Researcher: Which surface does this minibinder cover? The target is an R3H domain-containing protein from Gongylonema pulchrum, possibly just one domain of it.

Target: MHKNAKDRHMLLQLEEHMIKLVKDPERNSQKFPAMSSYNRMLVHRVAAFFGLDHNVDQNGTAVVVNKTSHTRLFWTCL

Starting binder: MSRSELLEMMREVFRNNPELKRRFFEAQSRDERFEILFEMGESGNDEEFLNSPAEQIFFGKDAGATAAFIAELQ

Folding the sequences together gives this model.
């Protein structure tokens, strides 16, 4: 179950970065480092959860997330 | 995997799973459609799908490319 445990660690780190972005009034965008296709899909999933716009860059290696009018923190469940 | 190979793979999946097809074309948002795409690539061991142009088509900045691909899926 190495994949599940590693994914949870990665997801928690992504959640922390997304929350920091959402709470920071000085930033509207975050470009994540180049990463594997699999990890980029995790970024896309977490960004969608927060209502962030999410697009892969032109080179296909990094995901950029942007705040929208629908961007939100978690409800009460985490 | 090429664009045309991805198109044919998705057509085959929808042929074999009409409910998934219905959900895909009834989706109201890009993110709702994304969840269906994720289900199609279920388990992280489908390397051909993960290395396909699907991410660029559906999550690149070219909305016209997205719309064109979806129209060809029908």
């Amino acid at each position: 179950m190495h994949k599940n445990a590693k994914d949870r660690h990665m997801l928690l780190q992504l959640e922390e970065h997304m929350i920091k972005l959402v709470k920071d009034p000085e930033r509207n965008s975050q470009k994540f480092p180049a990463m594997s296709s699999y990890n980029r899909m995790l970024v896309h999933r977490v960004a969608a959860f927060f209502g962030l716009d999410h697009n892969v860059d032109q080179n296909g290696t990094a995901v950029v997330v942007n705040k929208t009018s629908h961007t939100r923190l978690f409800w009460t469940c985490l | 995997m090429s664009r045309s190979e991805l198109l044919e793979m998705m057509r085959e999946v929808f042929r074999n799973n009409p409910e998934l097809k219905r959900r895909f074309f009834e989706a109201q948002s890009r993110d709702e459609r994304f969840e269906i795409l994720f289900e199609m690539g279920e388990s992280g061991n489908d390397e051909e799908f993960l290395n396909s142009p699907a991410e660029q088509i559906f999550f690149g900045k070219d909305a016209g490319a997205t719309a064109a691909f979806i129209a060809e899926l029908q």

Modeller: It covers one face of a helix and the neighbouring strand. On the target helix, binder Phe34 rests against Met41, His44 and Arg45, Phe38 against Arg45, and Leu50 against Ser37 and Tyr38. Binder Glu55 pairs with target Arg40, while binder Arg30 and Phe59 hydrogen-bond to the strand. Every structure and change in binding here is computed, not measured.

Researcher: What does the binder mutation pair E55P+K61N do to affinity?

Modeller: It sharply reduces predicted affinity, leaving no reliable pose. Binder Glu55 had a salt bridge to target Arg40 and a hydrogen bond to His44, and binder Lys61 lay against target Asn55. Proline supplies neither polar contact and may distort its helix, though either mutation could contribute.

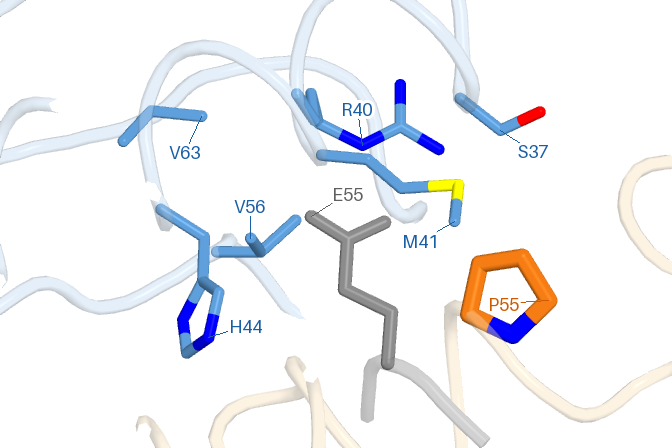
E55P near target Arg40 and His44, with the old side chain gray, the new one orange and target residues blue. Throughout, dashed lines are the polar contacts of just the one model drawn; the discussion ignores those that don't recur across predictions.

Researcher: Suppose we introduce R30K+E55Q. What happens to binding?

Modeller: Predicted binding falls steeply, and the binder cannot be placed with confidence. Both changes look mild, but glutamine lacks the charge that paired with target Arg40. Lysine lacks the branched tip of binder Arg30, which may be needed to hydrogen-bond to both target Asn55 and the His54 backbone.

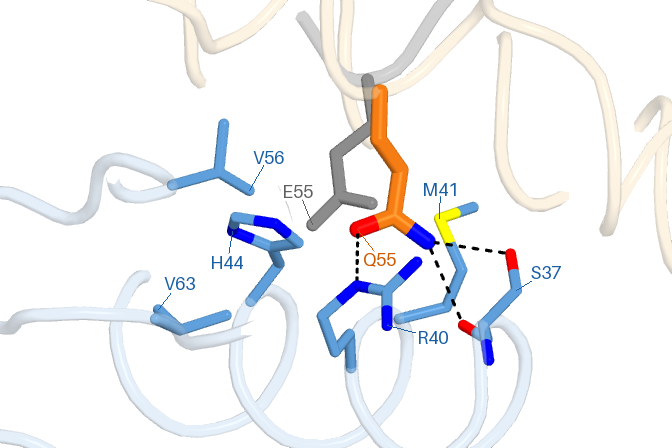
E55Q beside target Arg40, Met41 and His44.

Researcher: If we swap in F34H+L50F, does the binder hold on any differently?

Modeller: Yes, it is predicted to hold on better, and this becomes the current lead. Binder position 34 leaves the target helix to sit against His54. Binder Phe50 keeps the backbone hydrogen bond to target Ser37 and reaches Met41. Binder Phe38 gains target His44 and a backbone hydrogen bond to Arg45, and binder Asn51 bonds to target Ser37, while binder Asp31 and Glu35 lose their contacts. With so much rearranged, neither mutation can take the credit.

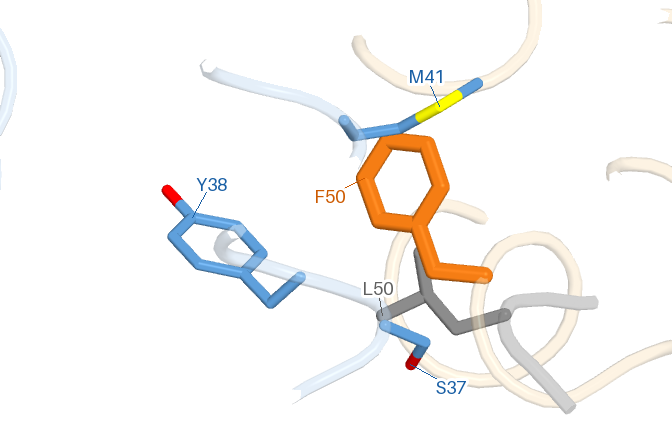
L50F beside target Ser37, Tyr38 and Met41.

Researcher: Rate F38R+F49L as a modification to that lead.

Modeller: Very harmful, by prediction, with no dependable pose. Binder Phe38 was nestled against target Met41, His44, Arg45 and Ala48. Arginine there probably sacrifices that packing and puts like charges together. Binder Phe49 had no lasting target contact, but could matter to the fold.

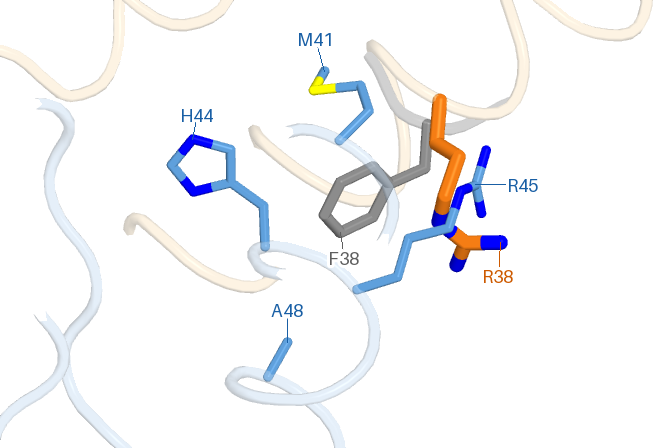
F38R laid onto the earlier design's pose, near target Met41, His44, Arg45 and Ala48.

Researcher: What does R30E+D46F do to affinity?

Modeller: It reduces predicted affinity. In the current lead, binder Arg30 adds a salt bridge with target Asp53 to its hydrogen bonds. Glutamate loses them all, plausibly repelled by Asp53. Binder position 46 merely goes from grazing target Tyr38 to grazing Arg45. New backbone bonds from binder Phe59 and Gly60 to target Asn55 apparently do not compensate.

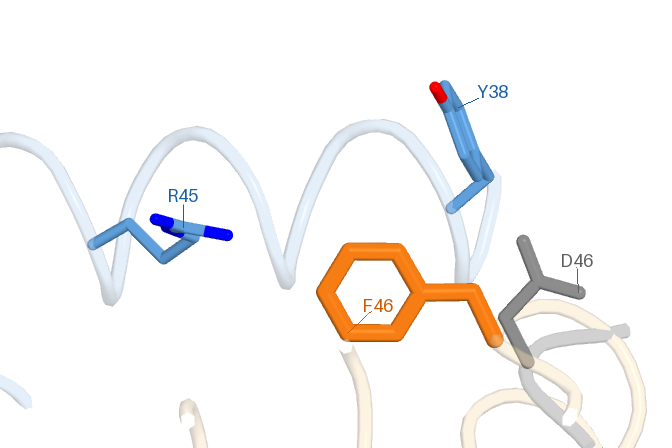
D46F near target Tyr38 and Arg45.

Researcher: Say we introduce H34N+E42Y. What happens to binding?

Modeller: Modelled binding decreases. The smaller binder Asn34 no longer rests on target His54. Binder Glu42 had a salt bridge with target Arg45, whereas uncharged tyrosine only brushes Arg45 and Met1. Binder Phe38 also loses its backbone hydrogen bond. Any of these losses could matter.

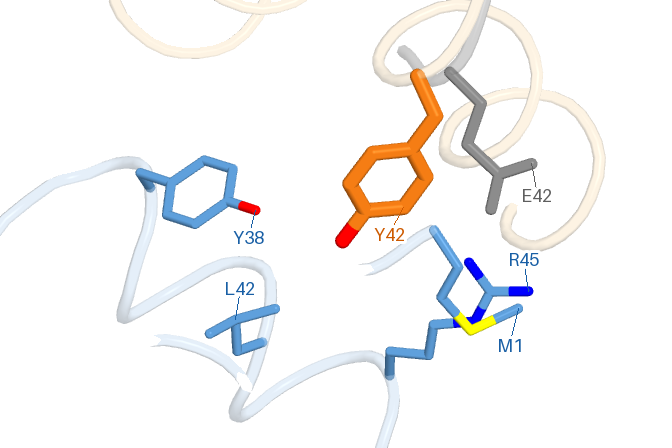
E42Y near target Met1, Tyr38 and Arg45.

Researcher: With S43Q+F50L swapped in, does the hold change?

Modeller: Yes, the predicted hold improves, making this the current lead. The restored binder Leu50 lies against target Ser37 and Tyr38, and binder position 43 stays off the target. Hydrogen bonds from binder positions 50 and 51 to target Ser37 disappear, so the contacts do not explain the gain. Leucine may fit more easily, or glutamine may stabilise its helix.

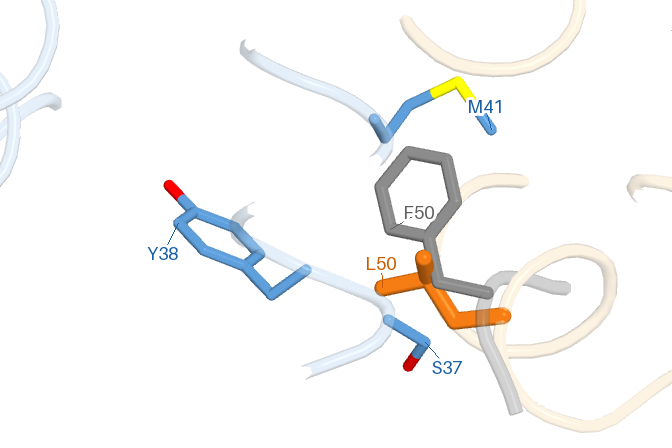
F50L beside target Ser37, Tyr38 and Met41.

Researcher: How would you rate V13I+D46L?

Modeller: Beneficial, according to the prediction, and it becomes the current lead. Binder Asp46, by now in a salt bridge with target Arg45, gives way to a leucine lying against target Tyr38. Covering that ring may outweigh losing both the salt bridge and the backbone bond of binder Phe38. Binder position 13 stays clear of the target, but isoleucine could help indirectly.

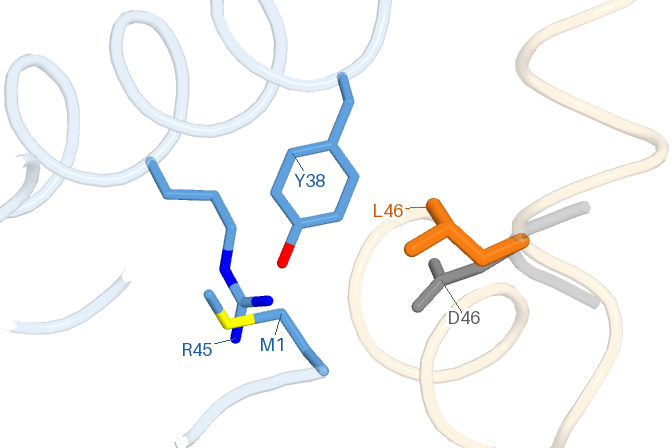
D46L near target Met1, Tyr38 and Arg45.

Researcher: What does F38L+E55Y do to affinity?

Modeller: It greatly reduces predicted affinity, and no trustworthy pose emerges. Leucine removes the flat ring that binder Phe38 laid against target His44 and Arg45. Tyrosine replaces binder Glu55 with a bulky side chain that cannot form a salt bridge to target Arg40. Both flanks of target His44 are probably disturbed.

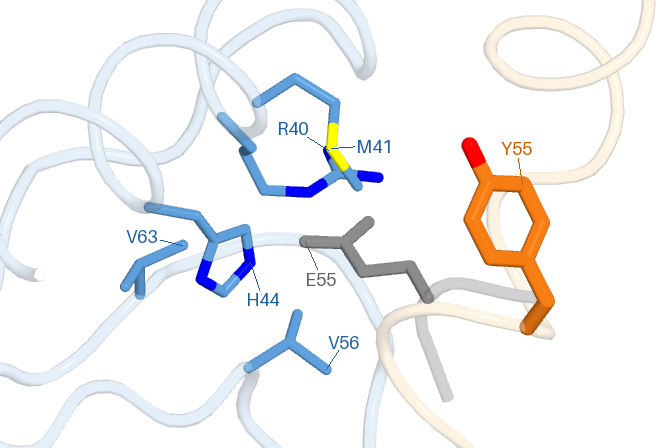
E55Y laid onto the earlier design's pose, near target Arg40, His44 and Val56.

Researcher: Suppose we introduce L50F+A63P. What happens to binding?

Modeller: Predicted binding decreases greatly. Binder Leu50 covers target Ser37, Tyr38 and Met41 in the current lead, whereas phenylalanine shifts to Met41 and His44. Binder Glu47 takes over from Leu46 against target Tyr38, a poorer chemical match. Binder position 63 stays off the target, though proline could disrupt its helix.

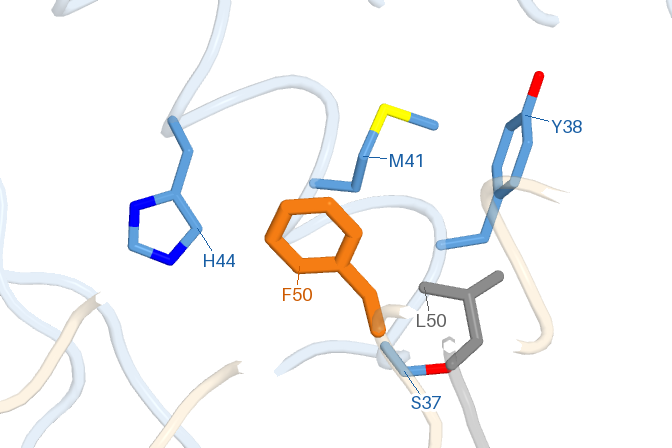
L50F beside target Ser37, Tyr38, Met41 and His44.

Researcher: If we swap in I36V+L50F, is the hold any different?

Modeller: Yes, the modelled hold is much weaker. Binder Phe50 keeps target Ser37 and Met41 but leaves Tyr38, and binder Asn51 gains a hydrogen bond to target Ser37. Binder position 36 makes no steady target contact either way. Lost packing on target Tyr38 may contribute, though it is a modest change for such a drop.

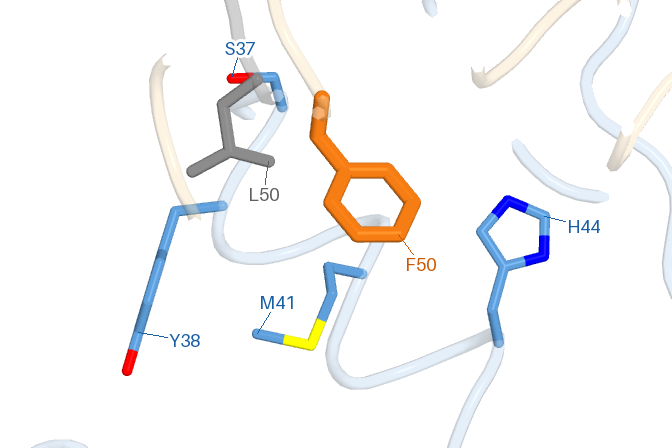
L50F with target Ser37, Tyr38, Met41 and His44.

Researcher: Rate E26S+L50F.

Modeller: Very harmful, in the prediction. Binder Phe50 again moves to target Met41 and His44, and binder Glu47 replaces Leu46 on target Tyr38. Binder Asn51 and Gln56 gain contacts with target Ser37 and Val56, respectively, without rescuing it. Binder position 26 is away from the interface, so suspicion falls on the phenylalanine.

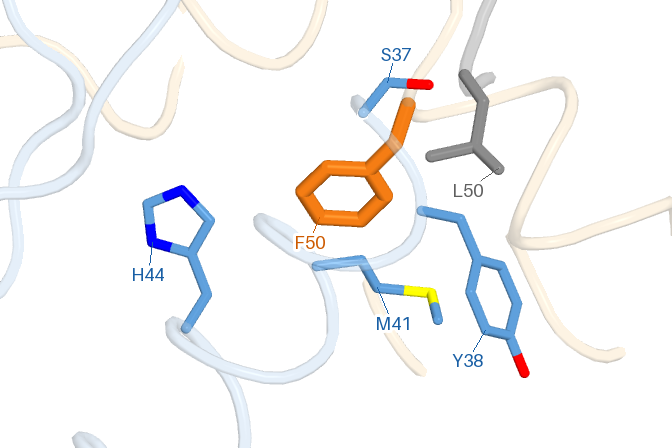
L50F near target Ser37, Tyr38, Met41 and His44.

Researcher: What does G41A+L50F do to affinity?

Modeller: It reduces predicted affinity by a wide margin. Binder Phe50 retains only target Met41, binder position 41 stays out of contact, and binder Asn51 and Gln56 make the same gains as before. The repeated drop suggests phenylalanine fits this lead poorly, although it is never changed alone. It belonged to an earlier improvement, when it still touched target Tyr38, so its surroundings probably matter.

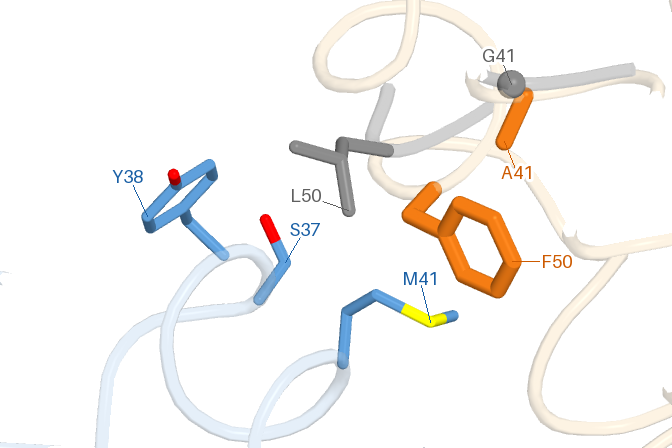
L50F and G41A with target Ser37, Tyr38 and Met41.

Researcher: Say we introduce E42K+F59R. What happens to binding?

Modeller: Computed binding drops steeply, with no credible pose. Lysine puts a positive charge where binder Glu42 paired with target Arg45. Arginine adds another where binder Phe59 sat among target Met41, His44 and His54, and may unsettle its backbone hydrogen bond with target Val56. Either could be enough.

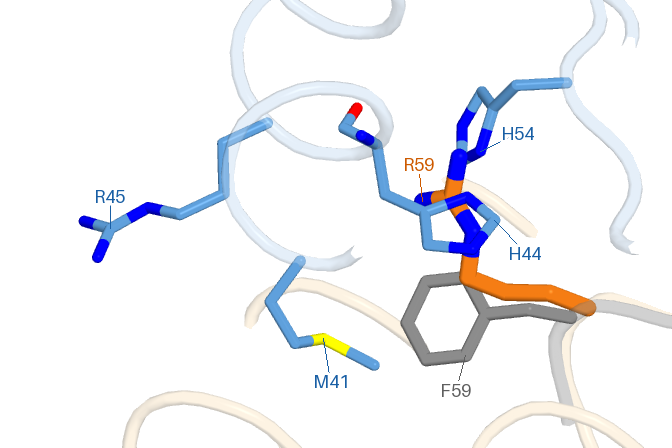
F59R laid onto the earlier design's pose, near target Met41, His44, Arg45 and His54.

Researcher: Does swapping in R30H+G60A change the hold?

Modeller: Yes, the predicted hold is far weaker, and the placement becomes uncertain. Histidine is shorter than binder Arg30 and mostly neutral, so it probably cannot link target Asp53, His54 and Asn55. Binder Gly60 only skims target Asn55 and Val56, but alanine might strain its loop.

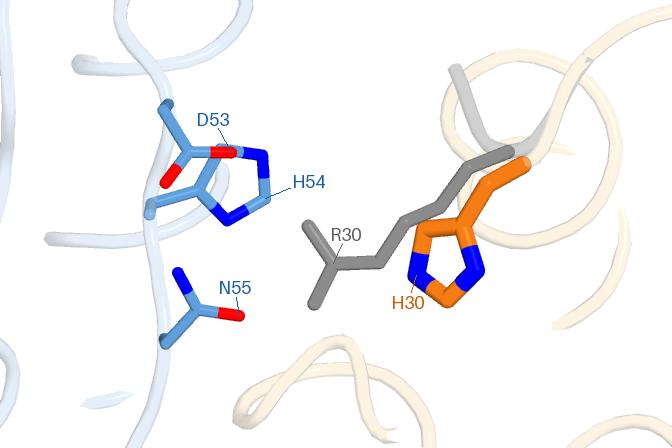
R30H laid onto the earlier design's pose, near target Asp53, His54 and Asn55.

Researcher: Rate E55P+Q56N.

Modeller: Strongly harmful, as modelled, with no convincing pose. Proline again removes the groups that bonded to target Arg40 and His44. Binder Gln56 hydrogen-bonded to the backbone of target Asp57 and Gln58, which the shorter asparagine may not reach.

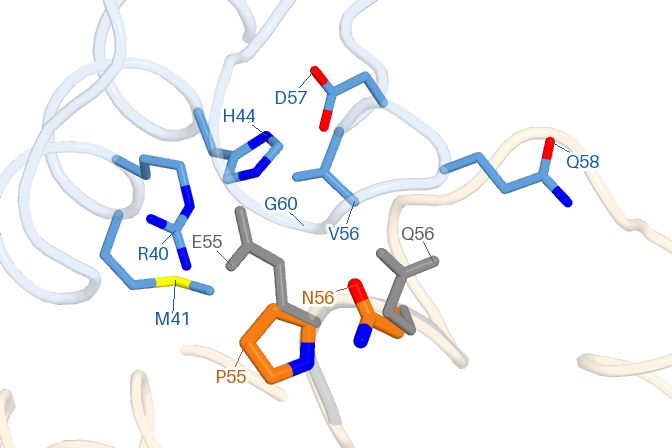
E55P and Q56N laid onto the earlier design's pose, near target Arg40, His44, Asp57 and Gln58.

Researcher: Which design is best overall?

Modeller: The one carrying V13I+F34H+S43Q+D46L. Its predicted binding is far better than the starting binder's, and its interface is modelled with confidence.

Its sequence: MSRSELLEMMREIFRNNPELKRRFFEAQSRDERHEILFEMGEQGNLEEFLNSPAEQIFFGKDAGATAAFIAELQ

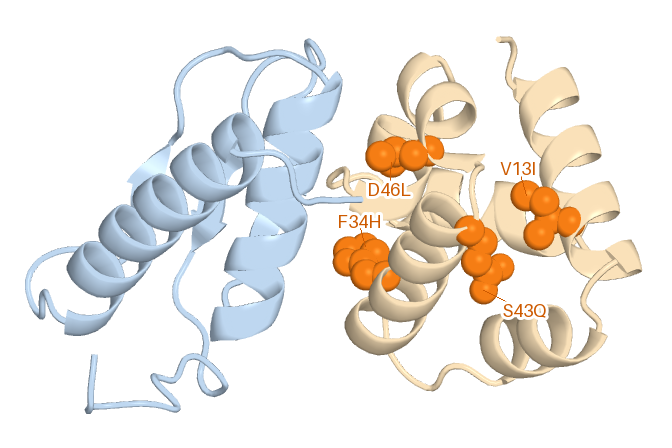
The final complex, with the target pale blue, the binder pale orange and side chains that differ from the start as orange spheres.

Researcher: So what does this target want from a binder?

Modeller: The predictions favor hydrophobic packing along the target helix, bordered by complementary charges. Binder Phe38 and Phe59 supply aromatic rings around target His44, and binder His34 rests on target His54. Leucines at binder positions 46 and 50 cover target Tyr38, the latter also reaching Ser37 and Met41. The favored charge pairs are binder Glu55 with target Arg40, binder Glu42 with target Arg45, and binder Arg30 with target Asp53. Binder Gln56 adds hydrogen bonds to the target backbone.

The predictions disfavor neutralising or reversing those charges, putting arginine in place of either phenylalanine, placing proline in the binder's helices, and enlarging binder Leu50 to phenylalanine in this design. Even lysine for binder Arg30 is suspect. Because the mutations come in pairs, each preference remains an inference.